# Fitting a Minibinder to a Helix and Loop of a Bacterial Protein

A protein surface that mixes small hydrophobic side chains with long charged ones poses a double problem: a partner must cover the nonpolar patches while replacing the water it strips from polar groups. The site studied here, on a bacterial pyridoxamine 5'-phosphate oxidase putative domain-containing protein, was of this kind. A target helix presented A161 and V162 among Y157, R158, R164 and N165, and a nearby stretch from E110 to A113 offered charges and backbone hydrogen-bonding groups.

Target sequence: MSEANPLYLPPTEISRIDIPHEICLYLNGEDLVAKNVALRLSTVDSDGWPHAALLSAGEILVLPDGRIRFIIFPSSGTAANIARDGRSTLTMPLDRGMCEIRMRMRKLGESKAAGVALAIFEGQIQCIHKHLSRYADVECGLTFSLHEPEVVLARWYRQIAVLRNMPSS

Starting 73-residue minibinder: SLRLPGVSEAEARALAEELIEEYVDDPELNDIDLIFFVIDKIMEKNGLIPSTSLIDALYDWVNEVLEEWRAAN

The predicted pose of the binder on its target:
């Protein structure tokens, strides 16, 4: 058996297809008022650099069957990156560490139902890793507060309904 | 079937079919957009307060009406 550096823990693959239950509950489209932790979606830009975006529980939905969907402004760099190269990772805190979900994304369509034109993507999960440190715990994620929560939440509820109902083909 | 307090399913269906007939060929509205347009009109007419469960139920029902309309037309 090879020995690991005592201070370094390599990421552990925890699944190839099943999103952890805690994350499924967070991204279930419910109780959006209370869900103020941002998730990072990383994509590949035209120069090959990792590109980061912050998304909320109003913009990401894990369906009951485990599929994961994203609703994104079509004019964003993230949407352009996915159209060019669908490789992406979603990261968030999990159990004192970080969960990393690697996906290949594809566009399902667009909708104006949330009051603005938005693009809908579905991720095909490639693998899921958990990152831990021997000497530190992740205590919280990136949190946010909304400037106009009633306005934003109304849009997010429509976004979740679009994500739930967009046809796969 | 549509089971919402204070909402006549027959009247909601008539409204949905009228709007579908008028807008199904509108190039600015895909089916999702059309379904939500119909949902909005049903909620306006009946004074309904939006919620996740209400919108989900209306979506399923209006989508069925649209599918039936397309099969008949």
């Amino acid at each position: 058996m090879s020995e690991a550096n005592p201070l370094y823990l390599p990421p552990t693959e925890i699944s190839r297809i099943d999103i952890p239950h805690e994350i499924c509950l967070y991204l279930n489209g419910e109780d959006l008022v209370a869900k103020n932790v941002a998730l990072r979606l990383s994509t590949v830009d035209s120069d090959g650099w990792p590109h980061a975006a912050l998304l909320s529980a109003g913009e990401i939905l894990v369906l009951p069957d485990g599929r994961i969907r994203f609703i994104i402004f079509p004019s964003s760099g993230t949407a352009a990156n996915i159209a060019r190269d669908g490789r992406s990772t979603l990261t968030m805190p999990l159990d004192r560490g970080m969960c990393e979900i690697r996906m290949r994304m594809r566009k399902l369509g667009e909708s104006k139902a949330a009051g603005v034109a938005l693009a809908i993507f579905e991720g095909q999960i490639q693998c899921i890793h958990k990152h831990l440190s021997r000497y530190a715990d992740v205590e919280c994620g990136l949190t946010f507060s909304l400037h106009e929560p009633e306005v934003v939440l109304a849009r997010w509820y429509r976004q979740i309904a679009v994500l739930r109902n967009m046809p796969s083909s | 079937s549509l089971r919402l307090p204070g909402v006549s399913e027959a009247e909601a269906r008539a409204l949905a079919e009228e709007l579908i007939e008028e807008y199904v060929d509108d190039p600015e509205l895909n089916d999702i957009d059309l379904i939500f347009f119909v949902i909005d009109k049903i909620m306006e007419k009946n004074g309904l307060i939006p919620s996740t469960s209400l919108i989900d139920a209306l979506y399923d029902w209006v989508n069925e009406v649209l599918e039936e309309w397309r099969a008949a037309n």

All structures and rankings below were computed predictions, and none came from an experiment.

At the start, binder loop residues E28 and N30, with D33 of helix 2, made polar contacts along target E110 to K112. Also on helix 2, I32 lay against target M166 and P167, F36 covered A113, A161 and V162, and D40 paired with R158. From binder helix 3, D56 reached target R164 and Y59 rested on N165. Each variant was made from, and compared with, the parent sequence, meaning the best design up to that point. All mutations were in the binder.

## 1. N30->Y, D33->G and D56->M

The variant combining N30->Y, D33->G and D56->M ranked lower than the parent sequence. Binder N30 had hydrogen-bonded to the backbone of target E110, D33 to S111 and the backbone of K112, and D56 had formed a salt bridge with R164. The new residues could not readily reproduce this polar chemistry, and the variant could not be placed reliably on the target. No single mutation could be blamed.

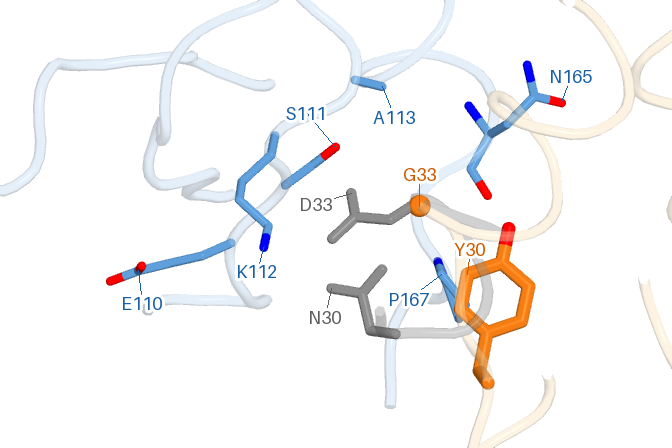
D33->G and N30->Y overlaid on the earlier design's pose near target E110 to A113, with old side chains gray, new ones orange and target residues blue. Only one of the repeated predictions is pictured each time, with dashes for its possible hydrogen bonds; the discussion ignores those that don't recur across predictions.

## 2. Y59->N

Y59->N lowered the ranking. The tyrosine on binder helix 3 had rested against target N165, whereas the asparagine variant had no dependable docking position. A short amide probably could not replace the broad face of the ring.

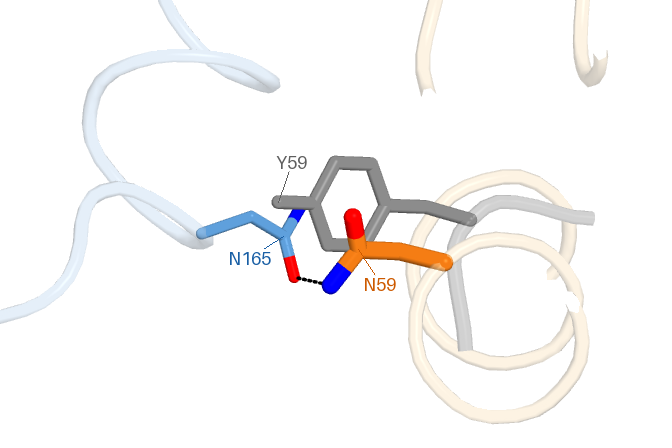
Y59->N beside target N165.

## 3. E28->Q, N30->F and D33->M

Together, E28->Q, N30->F and D33->M also ranked lower. Binder E28 had held target K112 through a salt bridge and a backbone hydrogen bond. Glutamine removed the charge, while phenylalanine and methionine put nonpolar groups where hydrogen bonds to target E110, S111 and K112 had been. The predicted placement became uncertain, plausibly because this stretch needed polar partners.

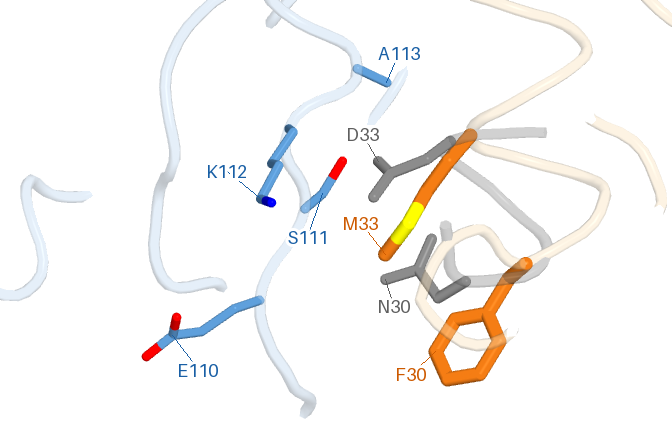
D33->M and N30->F beside target E110, S111, K112 and A113.

## 4. D33->E

With D33->E alone, the design fell below the parent sequence, and no trustworthy arrangement of the complex emerged. Glutamate preserved the charge but added a methylene group. Since hydrogen bonds depend on distance and angle, the shorter aspartate was probably better placed to meet target S111 and the K112 backbone.

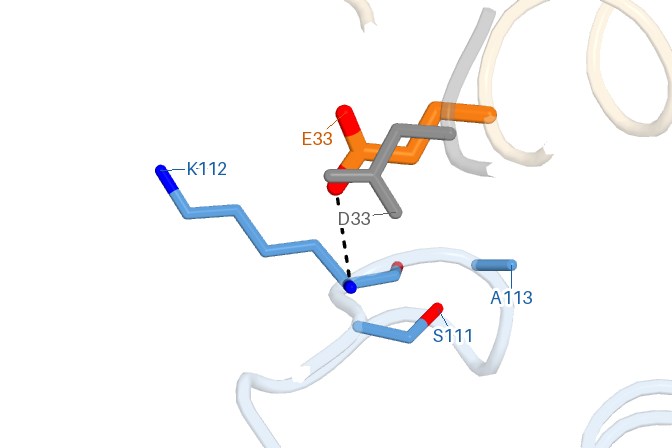
D33->E beside target S111, K112 and A113.

## 5. Y59->K

The Y59->K variant ranked lower and lacked a well-defined position on the target. Lysine had length but no flat surface to lay against target N165, and it brought positive charge toward an arginine-bearing helix. Either could have mattered. The starting design remained the parent sequence.

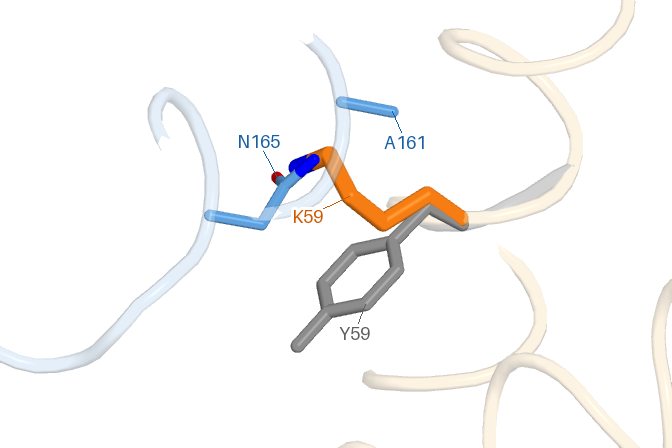
Y59->K overlaid on the earlier design's pose, near target A161 and N165.

## 6. I55->Y

I55->Y ranked higher and was carried forward. Isoleucine on binder helix 3 had only grazed target A161, but tyrosine lay against Y157, R158 and A161, and binder loop residue P50 also came to rest on Y157. The larger ring apparently filled space that isoleucine had left open along the target helix.

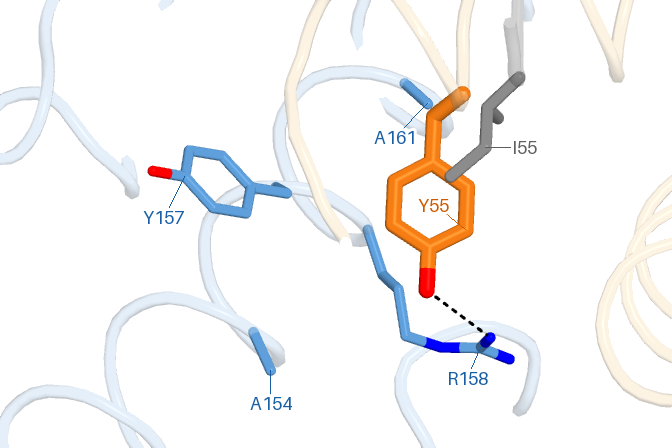
I55->Y among target A154, Y157, R158 and A161.

## 7. Y55->D

Replacing that tyrosine, Y55->D, raised the ranking again and gave the next parent sequence. Aspartate kept contact with target A161 and formed a salt bridge with R158. Binder residues 55 and P50 both left target Y157, and binder T52 lost a hydrogen bond to the backbone of target G29. In this setting, the charge pair seemed to outweigh those losses.

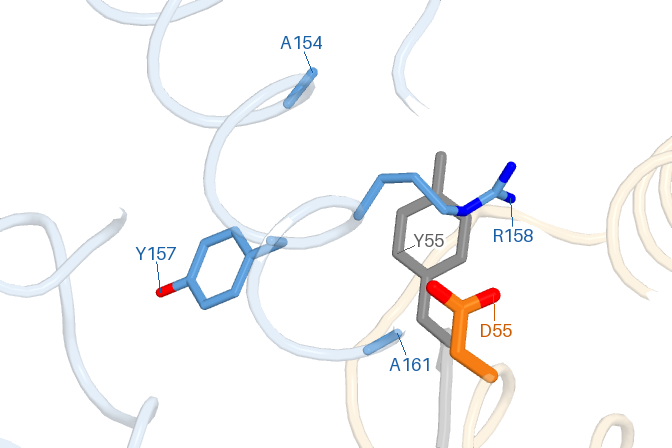
Y55->D among target A154, Y157, R158 and A161.

## 8. F36->I

F36->I ranked far lower. The phenylalanine on binder helix 2 had spanned target A113, R158, A161 and V162 at the center of the site, and with isoleucine the complex could not be modelled with confidence. The smaller, branched side chain may have covered too little of this patch, given the binder residues then around it.

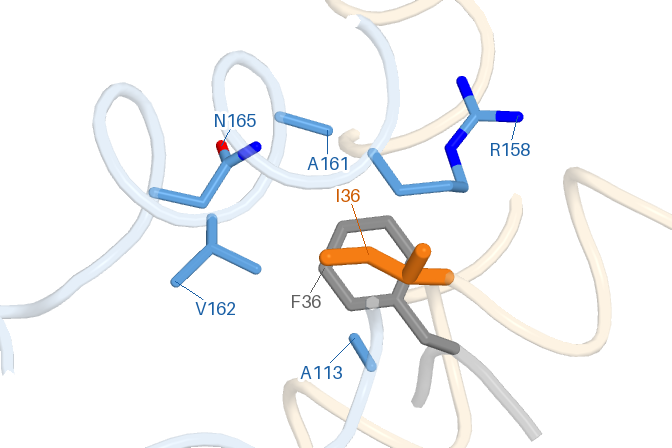
F36->I facing target A113, R158, A161, V162 and N165.

## 9. I32->V

I32->V left the ranking essentially level and was not retained. In the parent sequence, this helix 2 isoleucine touched target V162, N165 and M166, while valine reached only M166. The contacts given up evidently contributed little.

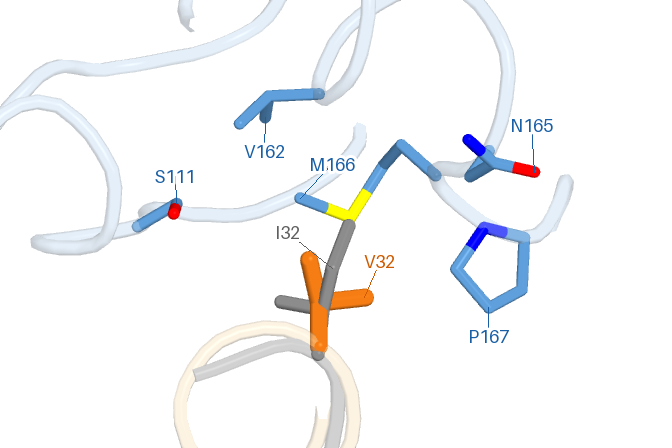
I32->V near target V162, N165, M166 and P167.

## 10. F36->I, T52->F and Y59->F

The combination of F36->I, T52->F and Y59->F ranked far below the parent sequence, with no reliable placement. Besides altering the central contact, it put a bulky ring on binder helix 3 where T52 had only brushed target Y157 and R164, and it removed the hydroxyl from the ring facing N165. Because F36->I alone had been similarly costly, little could be concluded about the other mutations.

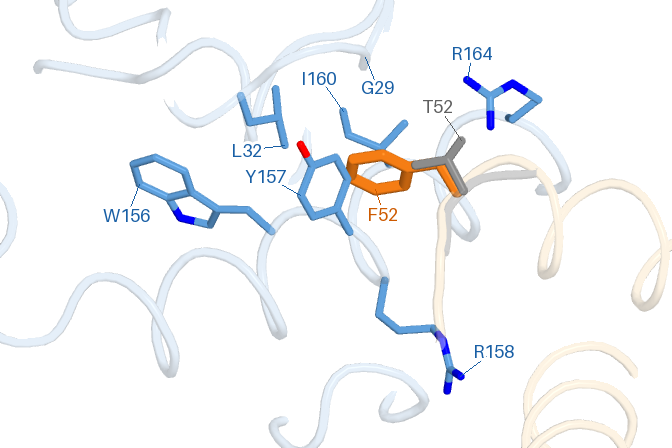
T52->F overlaid on the earlier design's pose, near target G29, L32, Y157, I160 and R164.

## 11. F36->I, D55->Y and D56->T

The variant carrying F36->I, D55->Y and D56->T ranked far higher and became the parent sequence. Binder I36 now contacted target A113, R158, A161 and V162, just as phenylalanine had. Y55 again covered target Y157, R158 and A161, P50 returned to Y157, and T52 settled against G29 and hydrogen-bonded to its backbone. In exchange, the salt bridges from binder positions 55 and 56 disappeared, T56 only skimmed target R164, and binder E28 lost its backbone hydrogen bond to target K112.

Both F36->I and tyrosine in place of D55 had been unfavorable on their own, and D56->T was never tested alone, so the gain belonged to the combination. Perhaps the three side chains let the binder's helices seat together more closely against the target.

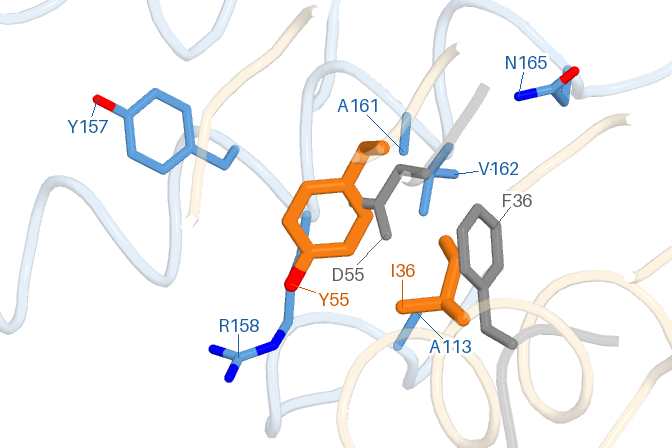
F36->I and D55->Y against target A113, Y157, R158, A161 and V162.

## 12. I36->L, T52->L and Y55->N

A steep drop in rank followed I36->L, T52->L and Y55->N. These mutations reshaped the central hydrophobic side chain, removed the hydroxyl near target G29 and took away the ring over Y157, R158 and A161. The resulting pose was too uncertain to interpret, and the individual effects could not be separated.

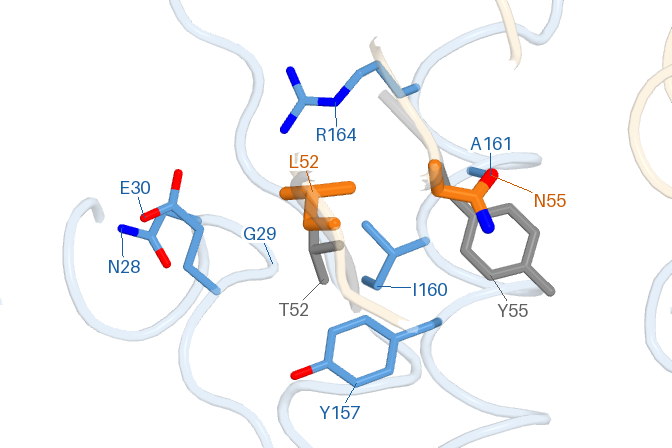
T52->L and Y55->N near target G29, E30, Y157, A161 and R164.

## 13. N30->F, D33->E and I36->V

N30->F, D33->E and I36->V together ranked much lower. Binder F30 found no lasting partner to replace the hydrogen bond to target E110. E33 still bonded to target S111 and the K112 backbone, but not to the A113 backbone as D33 had. V36 kept target A113 and R158 while losing A161 and V162. A new hydrogen bond from binder Y55 to target R158 apparently could not offset these combined losses.

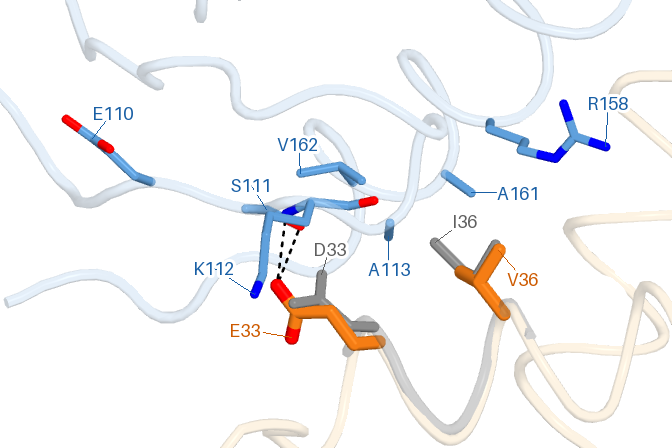
D33->E and I36->V near target E110 to A113, R158, A161 and V162.

## 14. T52->D

T52->D ranked about even with the parent sequence, which was kept. Aspartate gave up threonine's hydrogen bond to the target G29 backbone but stayed against G29 and E30, touched Y157 and formed a salt bridge with R164. It also sat close to the like charge of target E30. Elsewhere, binder D40 gained packing against target R158, and P50 left Y157. Gains and losses appeared to cancel.

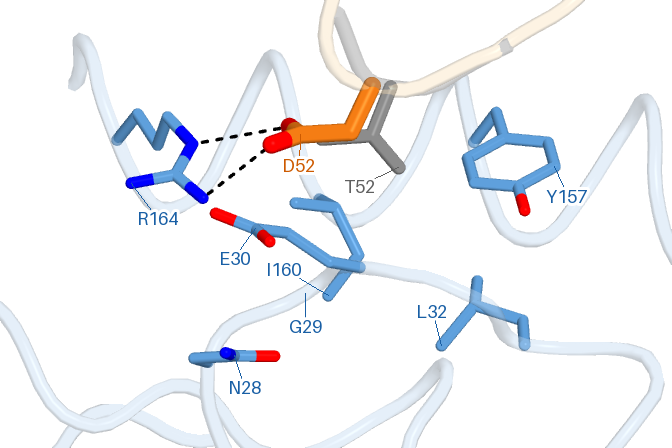
T52->D among target G29, E30, Y157 and R164.

## 15. Y55->S

Y55->S sent the design far down the ranking. Serine made only glancing contact with target A161 and R164, and binder T52 no longer lay snugly against target G29. The likely explanation was that serine supplied neither tyrosine's broad surface nor the charge with which aspartate had engaged target R158.

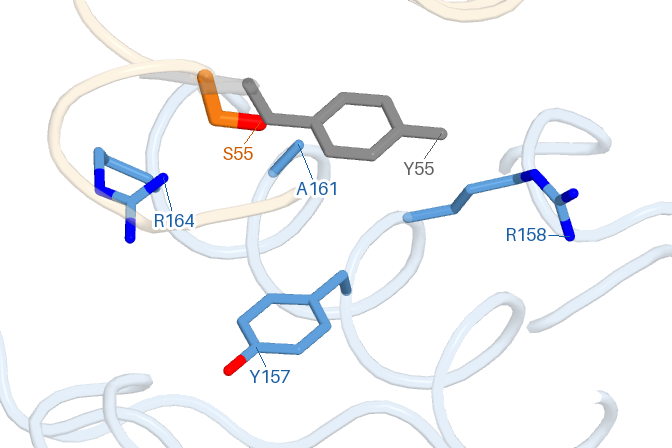
Y55->S facing target Y157, R158, A161 and R164.

## 16. T52->M

The T52->M variant ranked lower. Methionine stayed against target E30 and reached Y157 and I160, but lost both the packing and the hydrogen bond at G29. Unlike aspartate, it offered no polar interaction in return, which suggested that added hydrophobic contact was a poor trade here.

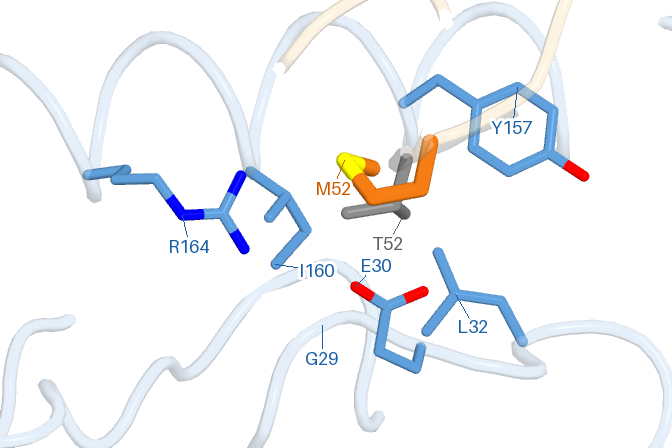
T52->M near target G29, E30, Y157 and I160.

## 17. Y59->R

Y59->R ranked far lower, although arginine kept contact with target N165 and added a hydrogen bond to it. Binder I32 shifted from target V162 and M166 to N165, P50 moved from Y157 to A154, and D40 gained packing against R158. These scattered changes did not clearly explain so large a drop. Taken with the asparagine and lysine variants, the result suggested that position 59 benefited from an aromatic ring.

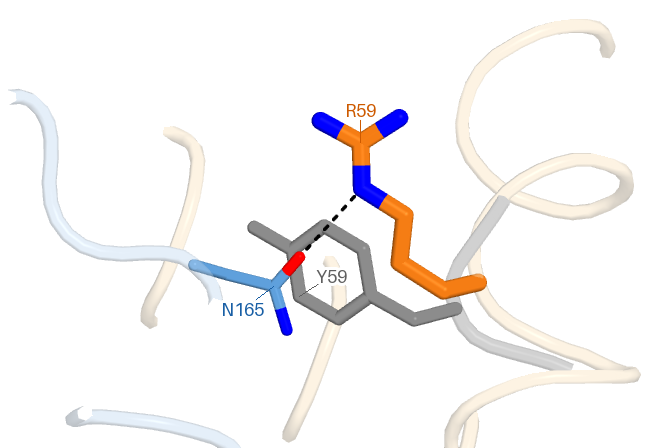
Y59->R beside target N165.

## The resulting design

The best design was variant 11. It differed from the start by F36->I, I55->Y and D56->T, ranked far higher, and had a confidently predicted interface.

Final sequence: SLRLPGVSEAEARALAEELIEEYVDDPELNDIDLIIFVIDKIMEKNGLIPSTSLYTALYDWVNEVLEEWRAAN

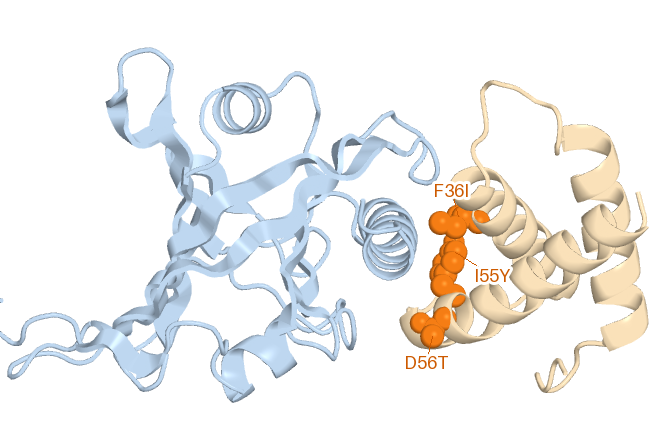
The whole final complex, with the target pale blue, the binder pale orange and side chains that differ from the start shown as orange spheres.

## What the target asked of a binder

The predictions favored nonpolar coverage of the target helix, bordered by well-placed polar groups. Binder position 36 called for a hydrophobic side chain reaching target A113, R158, A161 and V162. Isoleucine served alongside Y55 and T56, but was strongly disfavored alongside D55 and D56, where phenylalanine did better. Position 55 needed either tyrosine across target Y157, R158 and A161 or, with F36 and D56, aspartate paired to R158. At position 59, tyrosine against target N165 outranked every replacement tested alone.

At the border, the predictions favored aspartate at binder position 33 for target S111 and the adjoining backbone, and a small polar residue at 52 near target G29. The best design also kept N30 bonded to the target E110 backbone and the salt bridges from E28 to target K112 and from D40 to target R158, though none was tested in isolation. Binder position 32 tolerated valine as well as isoleucine.

The changes to avoid were a longer acid at binder position 33, methionine at 52, serine at 55, and asparagine or a positive charge at 59. Variants with nonpolar residues at 30 or 33 also ranked lower, always with other mutations present. Positions 36, 55 and 56 were best chosen as a set, since single mutations did not foretell how their combination ranked.